The starting design is an antibody Fv that sits against ubiquitin-related modifier 1 homolog from Strongyloides, mainly through its long CDR-H3 loop.

Target: MEVELQFGGGVEMIFNNQKSIKINLDNNKKWTVKDILEWLLENLMKDCETPEIFIVNGNVRPGILVLINDCDWEILDGVNTVINNNDVITFISTLHGG

Starting design: VH: QVQLVQSGAEVKKPGSSVKVSCKASGGHFNSIDISWVRQAPGQGLEWMGWIISFSYQANYAQKFQGRVIITADESSNTAYMELNSLKSEDTAVYYCAKDAWFLDRRHGDIIITVIAIWGQGTMVTVSS VL: DIVLTQTPLSLPVSLGDQASISCRSSQSLLDDDGDLGYHWYLQKPGQSPKLLIYKASDRYSGVPDRFSGSGSGTDFTLKISRVEAEDLGVYFCSQGTDKYPMTFGAGTKLELK

The predicted pose of the binder on its target:
Amino acid sequence: MEVELQFGGGVEMIFNNQKSIKINLDNNKKWTVKDILEWLLENLMKDCETPEIFIVNGNVRPGILVLINDCDWEILDGVNTVINNNDVITFISTLHGG
Amino acid sequence: QVQLVQSGAEVKKPGSSVKVSCKASGGHFNSIDISWVRQAPGQGLEWMGWIISFSYQANYAQKFQGRVIITADESSNTAYMELNSLKSEDTAVYYCAKDAWFLDRRHGDIIITVIAIWGQGTMVTVSS
Amino acid sequence: DIVLTQTPLSLPVSLGDQASISCRSSQSLLDDDGDLGYHWYLQKPGQSPKLLIYKASDRYSGVPDRFSGSGSGTDFTLKISRVEAEDLGVYFCSQGTDKYPMTFGAGTKLELK
Repeated sequence: MEVELQFGGGVEMIFNNQKSIKINLDNNKKWTVKDILEWLLENLMKDCETPEIFIVNGNVRPGILVLINDCDWEILDGVNTVINNNDVITFISTLHGG
Repeated sequence: QVQLVQSGAEVKKPGSSVKVSCKASGGHFNSIDISWVRQAPGQGLEWMGWIISFSYQANYAQKFQGRVIITADESSNTAYMELNSLKSEDTAVYYCAKDAWFLDRRHGDIIITVIAIWGQGTMVTVSS
Repeated sequence: DIVLTQTPLSLPVSLGDQASISCRSSQSLLDDDGDLGYHWYLQKPGQSPKLLIYKASDRYSGVPDRFSGSGSGTDFTLKISRVEAEDLGVYFCSQGTDKYPMTFGAGTKLELK
């Protein structure tokens, strides 16, 4: 399962200023945004010294906008939204411009 | 799952001010981006303004510019709308509402906004 | 400001009728014909408005498929294929983008004959 992750508003700094990263996930399980956030902590953010600027307690830090295929996740199922192959997840910090 | 709970009904005299609170609670939420909309008895909906809570940037409809102040308190997940110099025509139900955002990439990444979740409303009555 | 004109202002129906409500915008919100900044709400008596249709044609979660939205440019329509008692109330169109202050139509009261 391939998913595109997009970052903006300063979140991209955690990922060496990459604004877009494509990832491959195991097809043998259902993936929610919550599962994607856990995956990020364990993989791309493994060496991040300040993960709390993006992810806190299984959720995004307050002030981060989350879009699924350009749609605000709050009109969907929020952190429990199911992610499918070729979905695009966008994380944009609204607290501080990058 | 996010719920917006507003402060109770108020009765005010002309020339006074009212401050309505709107607390975001329940479910999962990550920001307070709140619109305020009012509805006079038997009338339609009138957008007053909004706030992006983490930037503290408020924008007001022209009709209310200079009389309305919209603020937020991040620590309590609460937004406020204060309307000053009240008149009898300000008698209305005042709603807070959580905006949802969509990105339209075909149009230069324009942000489309819609109100997804409404508070229960706060009746403000202005009478002598 | 974008002015939204709804017609009719009152729509008397019998249960089972098809209903159609129009919303006309004073100008286009976007530079082309694919305008997604229009939405529809239902307000039942004594309740807050509830989202029905967003981005012109997308049904909100839990909204029955008898509700449909369509339109382009400045002319938008909400249709109800078979009116049920729970559909009675006031329907509002609205527009919302980061370019203009949000505005609403005056409302259309869907009521029994």

All structures and binding effects here come from computation rather than measurement. Numbering runs sequentially along each chain, with no antibody scheme. Binder residues are marked heavy or light, and the rest belong to the target.

In CDR-H3, heavy Trp101 and Leu103 form backbone hydrogen bonds with Asp72 and Asp70, and heavy Arg105 makes a salt bridge to Asp70. Heavy Ala100 and Phe102 join light Tyr54 and Tyr60 around the helical Ile75. Heavy Trp101 also covers Leu65, while heavy Asn30 and Phe54 meet the loop at Gly63. This design is the first parent.

Round 1 combines heavy Lys98→Asp, Arg105→Phe and Val114→Asp in CDR-H3. The lysine grazes Glu74, the arginine pairs with Asp70, and the valine brushes Ile75. The result is a far poorer predicted binder, with no reliable pose. Removing two positive charges and adding two negative ones probably suits this acidic surface badly, though the three effects cannot be separated.

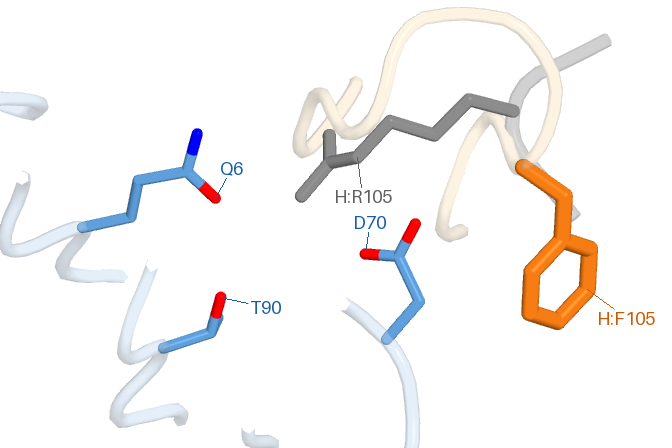
Heavy Arg105→Phe near target Gln6, Asp70 and Thr90, with the old side chain gray, the new one orange and target residues blue. Throughout, dashed lines are the polar contacts of just the one model drawn; the description keeps to bonds found in a majority of the models.

Round 2 tries heavy Val114→Ala alone, shortening a side chain that only skims Ile75. It is predicted to bind more tightly and becomes the parent. The alanine has no lasting target contact, and heavy Asn30 loses its backbone hydrogen bond with Gly63. The contacts do not explain the gain, though a smaller residue may let CDR-H3 settle more easily.

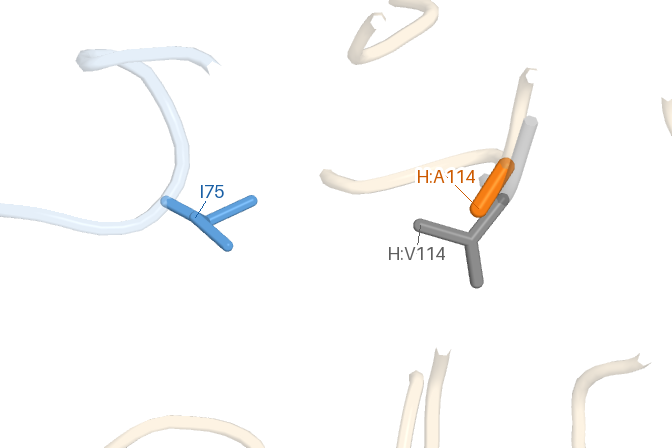
Heavy Val114→Ala beside target Ile75.

In round 3 the mutations are heavy Asn30→Asp, Lys98→His and Leu103→Phe. In the parent, the asparagine lies against Val60 and Trp73 and hydrogen-bonds to the Ile64 backbone, the lysine rests on Glu74, and the leucine fits among Leu67, Asp70 and Ile92. A large predicted loss follows, and the complex cannot be placed with confidence. Aspartate lacks the amide's hydrogen-bond donor, histidine is mostly uncharged, and phenylalanine may overfill the leucine's space.

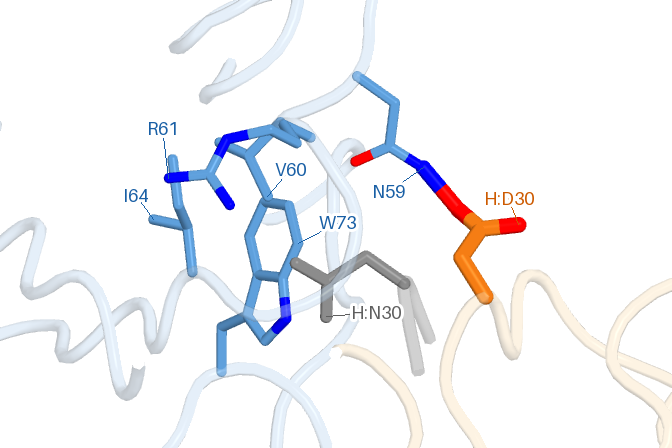
Heavy Asn30→Asp among target Val60, Ile64 and Trp73.

Round 4 makes heavy Asn30→Ser, Ile52→Ser and Phe102→Lys. The asparagine still holds Val60, Ile64 and Trp73, the CDR-H2 isoleucine has no regular target contact, and the phenylalanine covers Cys71 and Ile75. This variant is much less likely to bind, by the model. The pose moves, leaving heavy Ser30 just touching Gly63 and heavy Lys102 just touching Asp70. New contacts from heavy Phe54 to Leu65 and light Ser61 to Asp77 apparently cannot replace the lost packing.

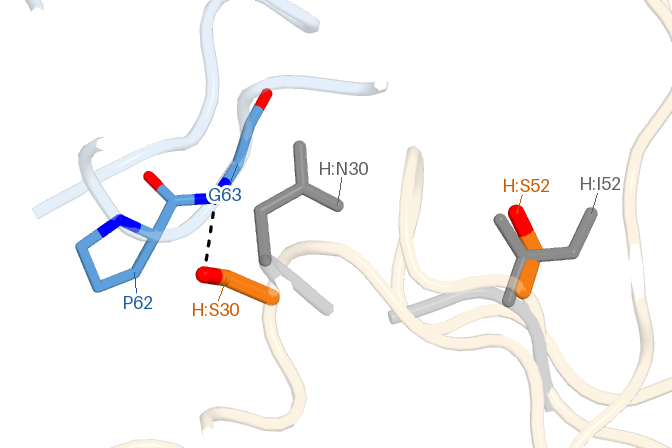
Heavy Asn30→Ser and Ile52→Ser with target Pro62 and Gly63, the old binder overlaid on the new pose.

Heavy Phe29→Tyr, Ala100→Lys and Leu103→Tyr make up round 5. These residues lie against Glu74, Asp72 and the Leu67–Asp70–Ile92 patch, respectively. Together the mutations are predicted to diminish binding sharply, and no dependable pose emerges. All three add bulk where the chains already meet, so crowding is plausible, even with a lysine whose charge should suit Asp72.

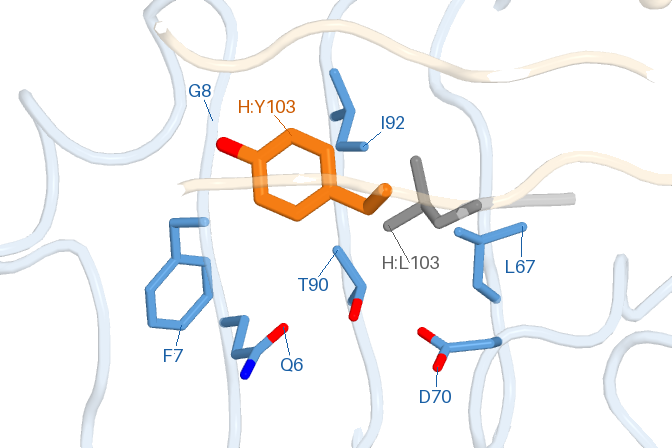
Heavy Leu103→Tyr with target Leu67, Asp70 and Ile92.

Round 6 brings heavy Ile52→Asn, heavy Phe102→Met and light Tyr54→His. The isoleucine is clear of the target, while both aromatic rings press on Ile75 and the phenylalanine also meets Cys71. The variant is a poorer predicted binder. Heavy Met102 only grazes Asp70 and Cys71, and the other two new residues hold no contact. Uncovering the hydrophobic Ile75 from two sides is the likely cost.

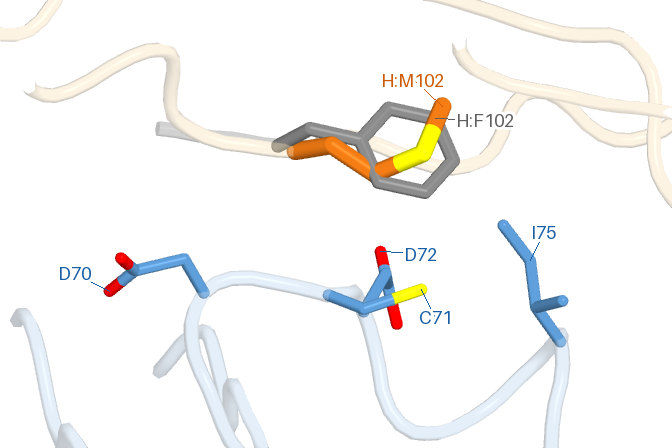
Heavy Phe102→Met beside target Asp70, Cys71, Asp72 and Ile75.

Round 7 changes heavy Ser31→Asn, Asp99→Asn and Phe102→His. The first two residues lightly touch Glu74 and Asp72, respectively, and the third covers Cys71 and Ile75. Binding is predicted to be weaker. Heavy Asn31 adds hydrogen bonds to Gly63 and Glu74, heavy His102 adds one to the Asp70 backbone, and heavy Trp101 settles onto Asp72. However, heavy Asn30 loses its bond to Ile64 and the phenylalanine's packing is gone. The extra polar contacts, which must compete with water, seem a poor trade.

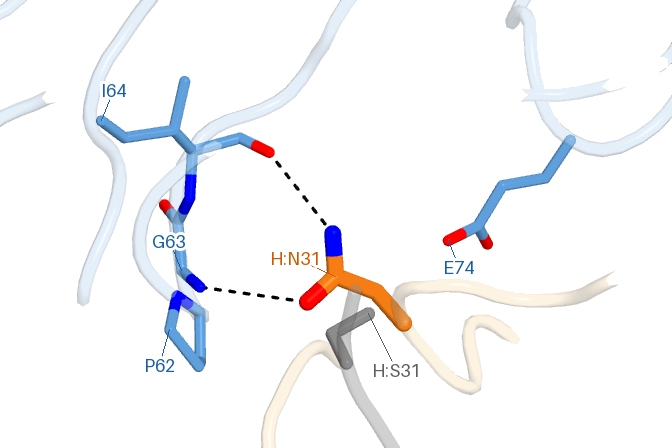
Heavy Ser31→Asn near target Gly63 and Glu74.

For round 8, heavy Phe29→Tyr, Phe54→Val and Phe102→Gln replace three phenylalanines. The first lies on Glu74, the second on Pro62 and Leu95, and the third on Cys71 and Ile75. The predicted loss is large, with no trustworthy pose. Valine is short and glutamine is polar, so two separate hydrophobic contacts may be failing at once.

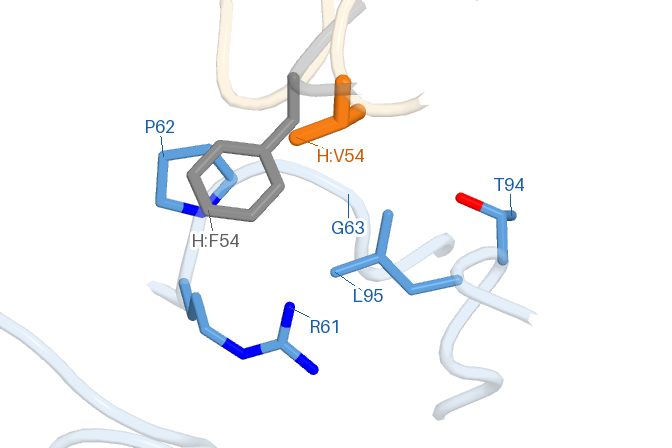
Heavy Phe54→Val near target Pro62, Gly63 and Leu95.

Round 9 isolates heavy Phe29→Lys in CDR-H1, where the ring rests against Glu74. The mutation is predicted to diminish binding. The lysine forms no salt bridge with the glutamate and instead brushes Asn59 and Pro62. The ring may help shape its loop, a job that an opposite charge near an acid would not replace.

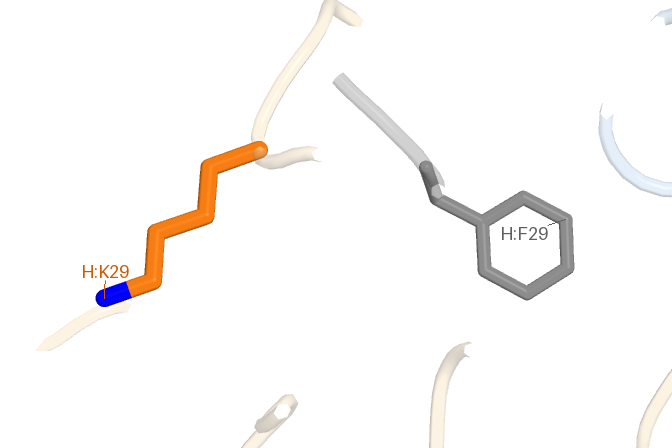
Heavy Phe29→Lys, with the old binder overlaid on the new pose and no target residue near enough to draw.

Round 10 joins heavy Asn30→Leu, Asp99→Gly and Ile110→Pro. The asparagine contacts Val60, Ile64 and Trp73, the aspartate skims Asp72, and the isoleucine has no stable contact. This is a far better predicted binder, and all three mutations pass into the new parent. The pose shifts, bringing heavy Pro110 onto the strand residues Leu65 and Ile92 and heavy Trp101 onto Asp72. Heavy Leu30 holds no contact, and heavy Lys98 and Leu103 stop packing against Glu74 and Leu67. Proline may stiffen CDR-H3 while covering a hydrophobic patch, and glycine may relieve repulsion from Asp72, but neither is tested alone.

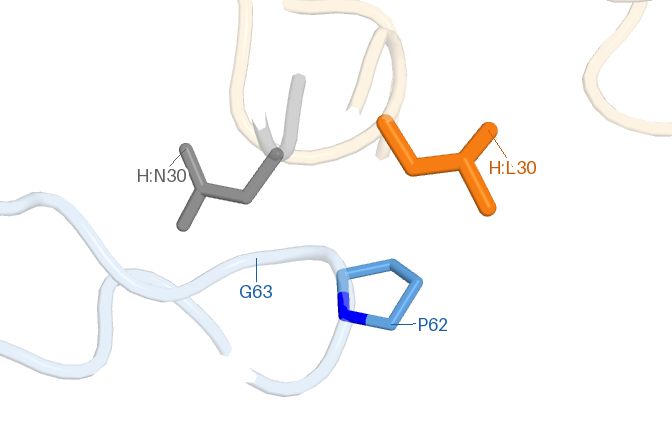
Heavy Asn30→Leu with target Pro62 and Gly63, the old binder overlaid on the new pose.

Round 11 is the single mutation heavy Arg105→Tyr, at the salt bridge with Asp70. It is predicted to bind far more weakly. The tyrosine finds no steady partner on the target. With nothing else mutated, this is good evidence that the model depends on the arginine's charge and reach.

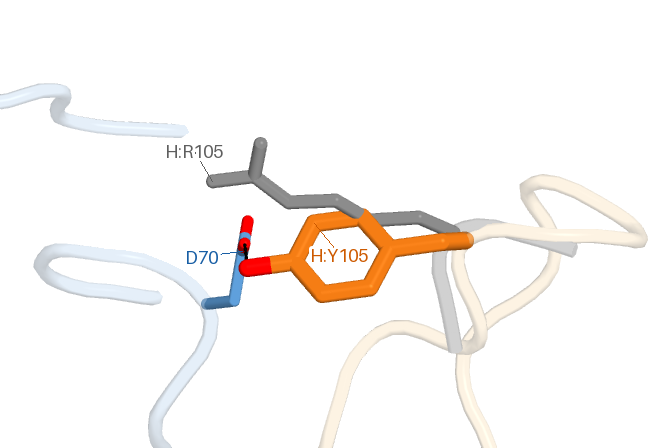
Heavy Arg105→Tyr near target Asp70.

Round 12 tests heavy Ala100→Lys, heavy Leu103→Ile and light Tyr60→Ala. The alanine grazes Asp72 and Ile75, the leucine lies against Asp70 and bonds to its backbone, and the CDR-L2 tyrosine rests on Ile75. By the model, binding becomes much less likely, and the pose is unresolved. Lysine may crowd the interface, isoleucine's branching may disturb the backbone pairing, and alanine cannot cover Ile75 as a ring does.

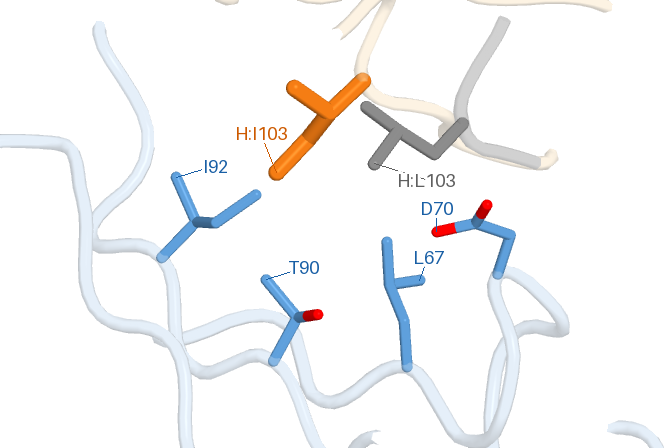
Heavy Leu103→Ile among target Leu67, Asp70, Thr90 and Ile92.

In round 13, light Gly34→Ile alters a CDR-L1 position with no consistent target contact. The outcome is a large predicted loss. The isoleucine also stays off the target, but the heavy chain's contacts change. Heavy Lys98 loses the salt bridge it has with Asp72 in this parent, heavy Trp101 stops packing on Asp72, and heavy Pro110 leaves Leu65, while heavy Arg105 gains a hydrogen bond to Thr90. A bulky residue in place of glycine may reshape CDR-L1 and displace CDR-H3.

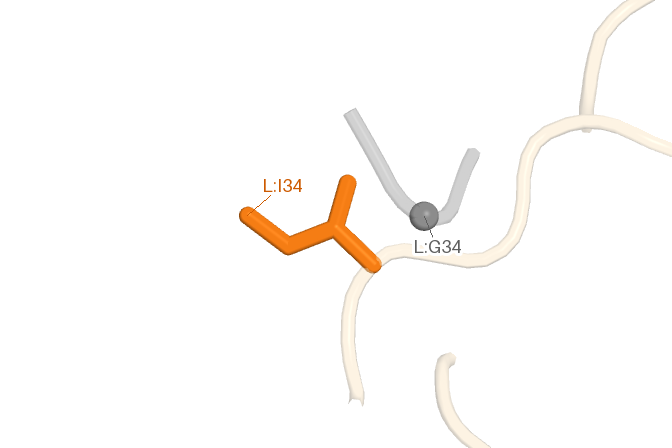
Light Gly34→Ile, with no target residue near enough to draw.

Round 14 combines heavy Gly99→Arg, heavy Ile117→Leu and light Lys55→Thr. The glycine skims Asp72, the isoleucine skims Glu74, and the lysine has no settled contact. A poorer predicted binder results. Heavy Arg99 still only grazes Asp72, and in a shifted pose heavy Lys98 trades its Asp72 salt bridge for packing on Glu74. Heavy Ile111 reaches Ile92, but heavy Phe102 leaves Ile75 and heavy Pro110 leaves Leu65. The added positive charge seems to buy little when the loop is unseated.

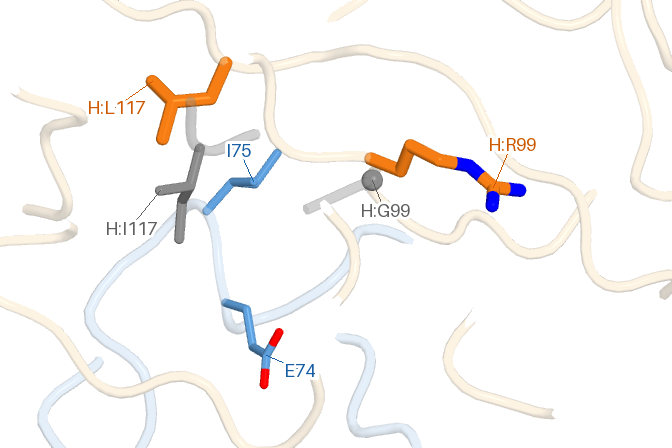
Heavy Gly99→Arg and Ile117→Leu near target Glu74 and Ile75.

Round 15 introduces heavy Ile112→Leu, heavy Ala116→Val and light Asp35→Ser. Only the alanine touches the target, lightly, at Glu74 and Ile75. The set is predicted to boost binding and becomes the parent. Heavy Val116 now packs against both residues, heavy His28 gains Pro62, and heavy Ala100 closes on Asp72, while the other two new residues stay clear. Valine plausibly fills a small gap, although removing a negative charge from the light chain could also help.

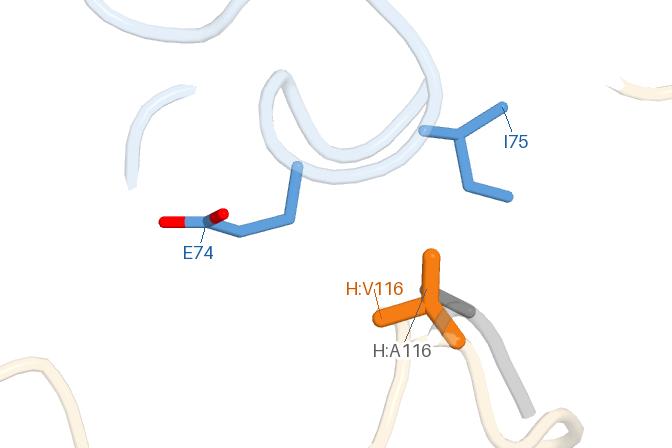
Heavy Ala116→Val beside target Glu74 and Ile75.

Round 16 makes only heavy Ile32→Leu, at a CDR-H1 residue that lies on Gly63 and Leu65. The predicted effect is a loss. Leucine keeps neither contact, and heavy His28 comes off Pro62. Since the two side chains are equally large and similarly hydrophobic, the position of the branch probably matters.

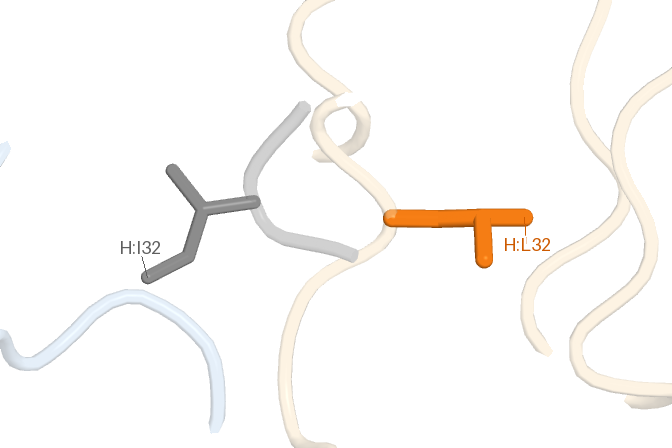
Heavy Ile32→Leu, with the old binder overlaid on the new pose and no target residue near enough to draw.

Round 17 applies heavy Gly27→Leu, Ile32→Ala and Gly99→Asn. The first glycine is off the target, the isoleucine covers Gly63 and Leu65, and the second glycine skims Asp72. The variant is predicted to bind much more weakly. Heavy Leu27 and Asn99 only brush Glu74 and Asp72, and heavy Ala32 loses contact. Heavy His28, Phe54 and Pro110 also release Pro62, Leu95 and Ile92, respectively. Shortening the isoleucine and replacing two flexible glycines may loosen all three heavy-chain loops.

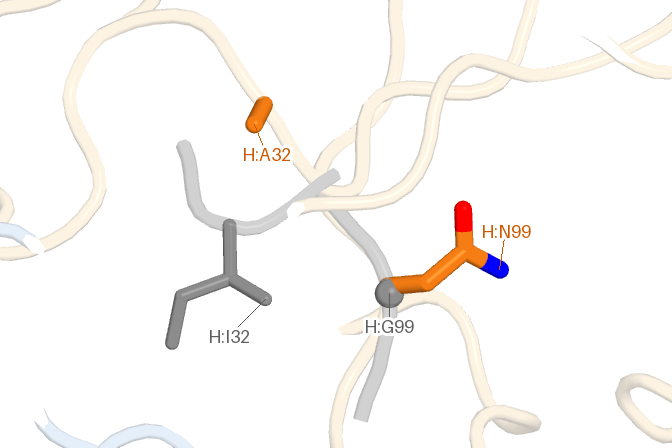
Heavy Ile32→Ala and Gly99→Asn, with the old binder overlaid on the new pose and no target residue near enough to draw.

The best design is the one from round 15, a far better predicted binder than the start, with a confidently modelled interface. It carries heavy Asn30→Leu, Asp99→Gly, Ile110→Pro, Ile112→Leu, Val114→Ala and Ala116→Val, plus light Asp35→Ser.

Final design: VH: QVQLVQSGAEVKKPGSSVKVSCKASGGHFLSIDISWVRQAPGQGLEWMGWIISFSYQANYAQKFQGRVIITADESSNTAYMELNSLKSEDTAVYYCAKGAWFLDRRHGDPILTAIVIWGQGTMVTVSS VL: DIVLTQTPLSLPVSLGDQASISCRSSQSLLDDDGSLGYHWYLQKPGQSPKLLIYKASDRYSGVPDRFSGSGSGTDFTLKISRVEAEDLGVYFCSQGTDKYPMTFGAGTKLELK

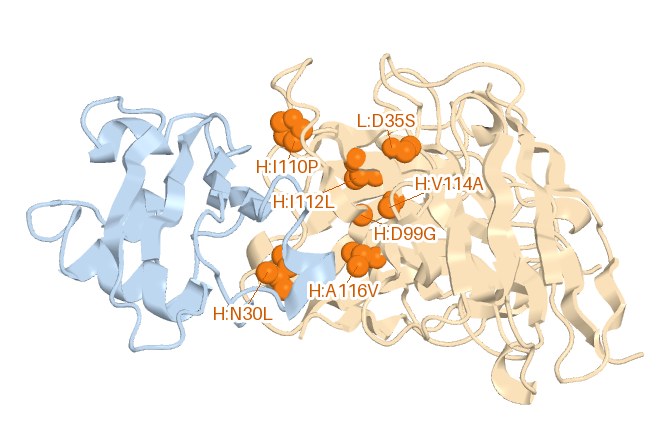
The whole final complex, with the target pale blue, the binder pale orange and side chains that differ from the start as orange spheres.

For this target, the predictions favor a CDR-H3 whose backbone pairs with Asp70 and Asp72 through heavy Leu103 and Trp101, with heavy Arg105 supplying a positive charge to Asp70. They favor a hydrophobic ring of side chains around Ile75, made of heavy Ala100, Phe102 and Val116 and light Leu51, Tyr54 and Tyr60. Nonpolar cover extends over Leu65 and Ile92 through heavy Ile32, Trp101 and Pro110, and over Pro62 and Leu95 through heavy Phe54.

Single mutations support keeping heavy Phe29, Ile32 and Arg105 and light Gly34, and using alanine at heavy 114. Evidence from combined mutations is less certain, but it favors glycine at heavy 99, alanine at heavy 100, phenylalanine at heavy 102 and leucine at heavy 103. The predictions argue against adding acids opposite this acidic surface, trading aromatic packing for polar contacts, or inserting long positive side chains merely because an acid is nearby.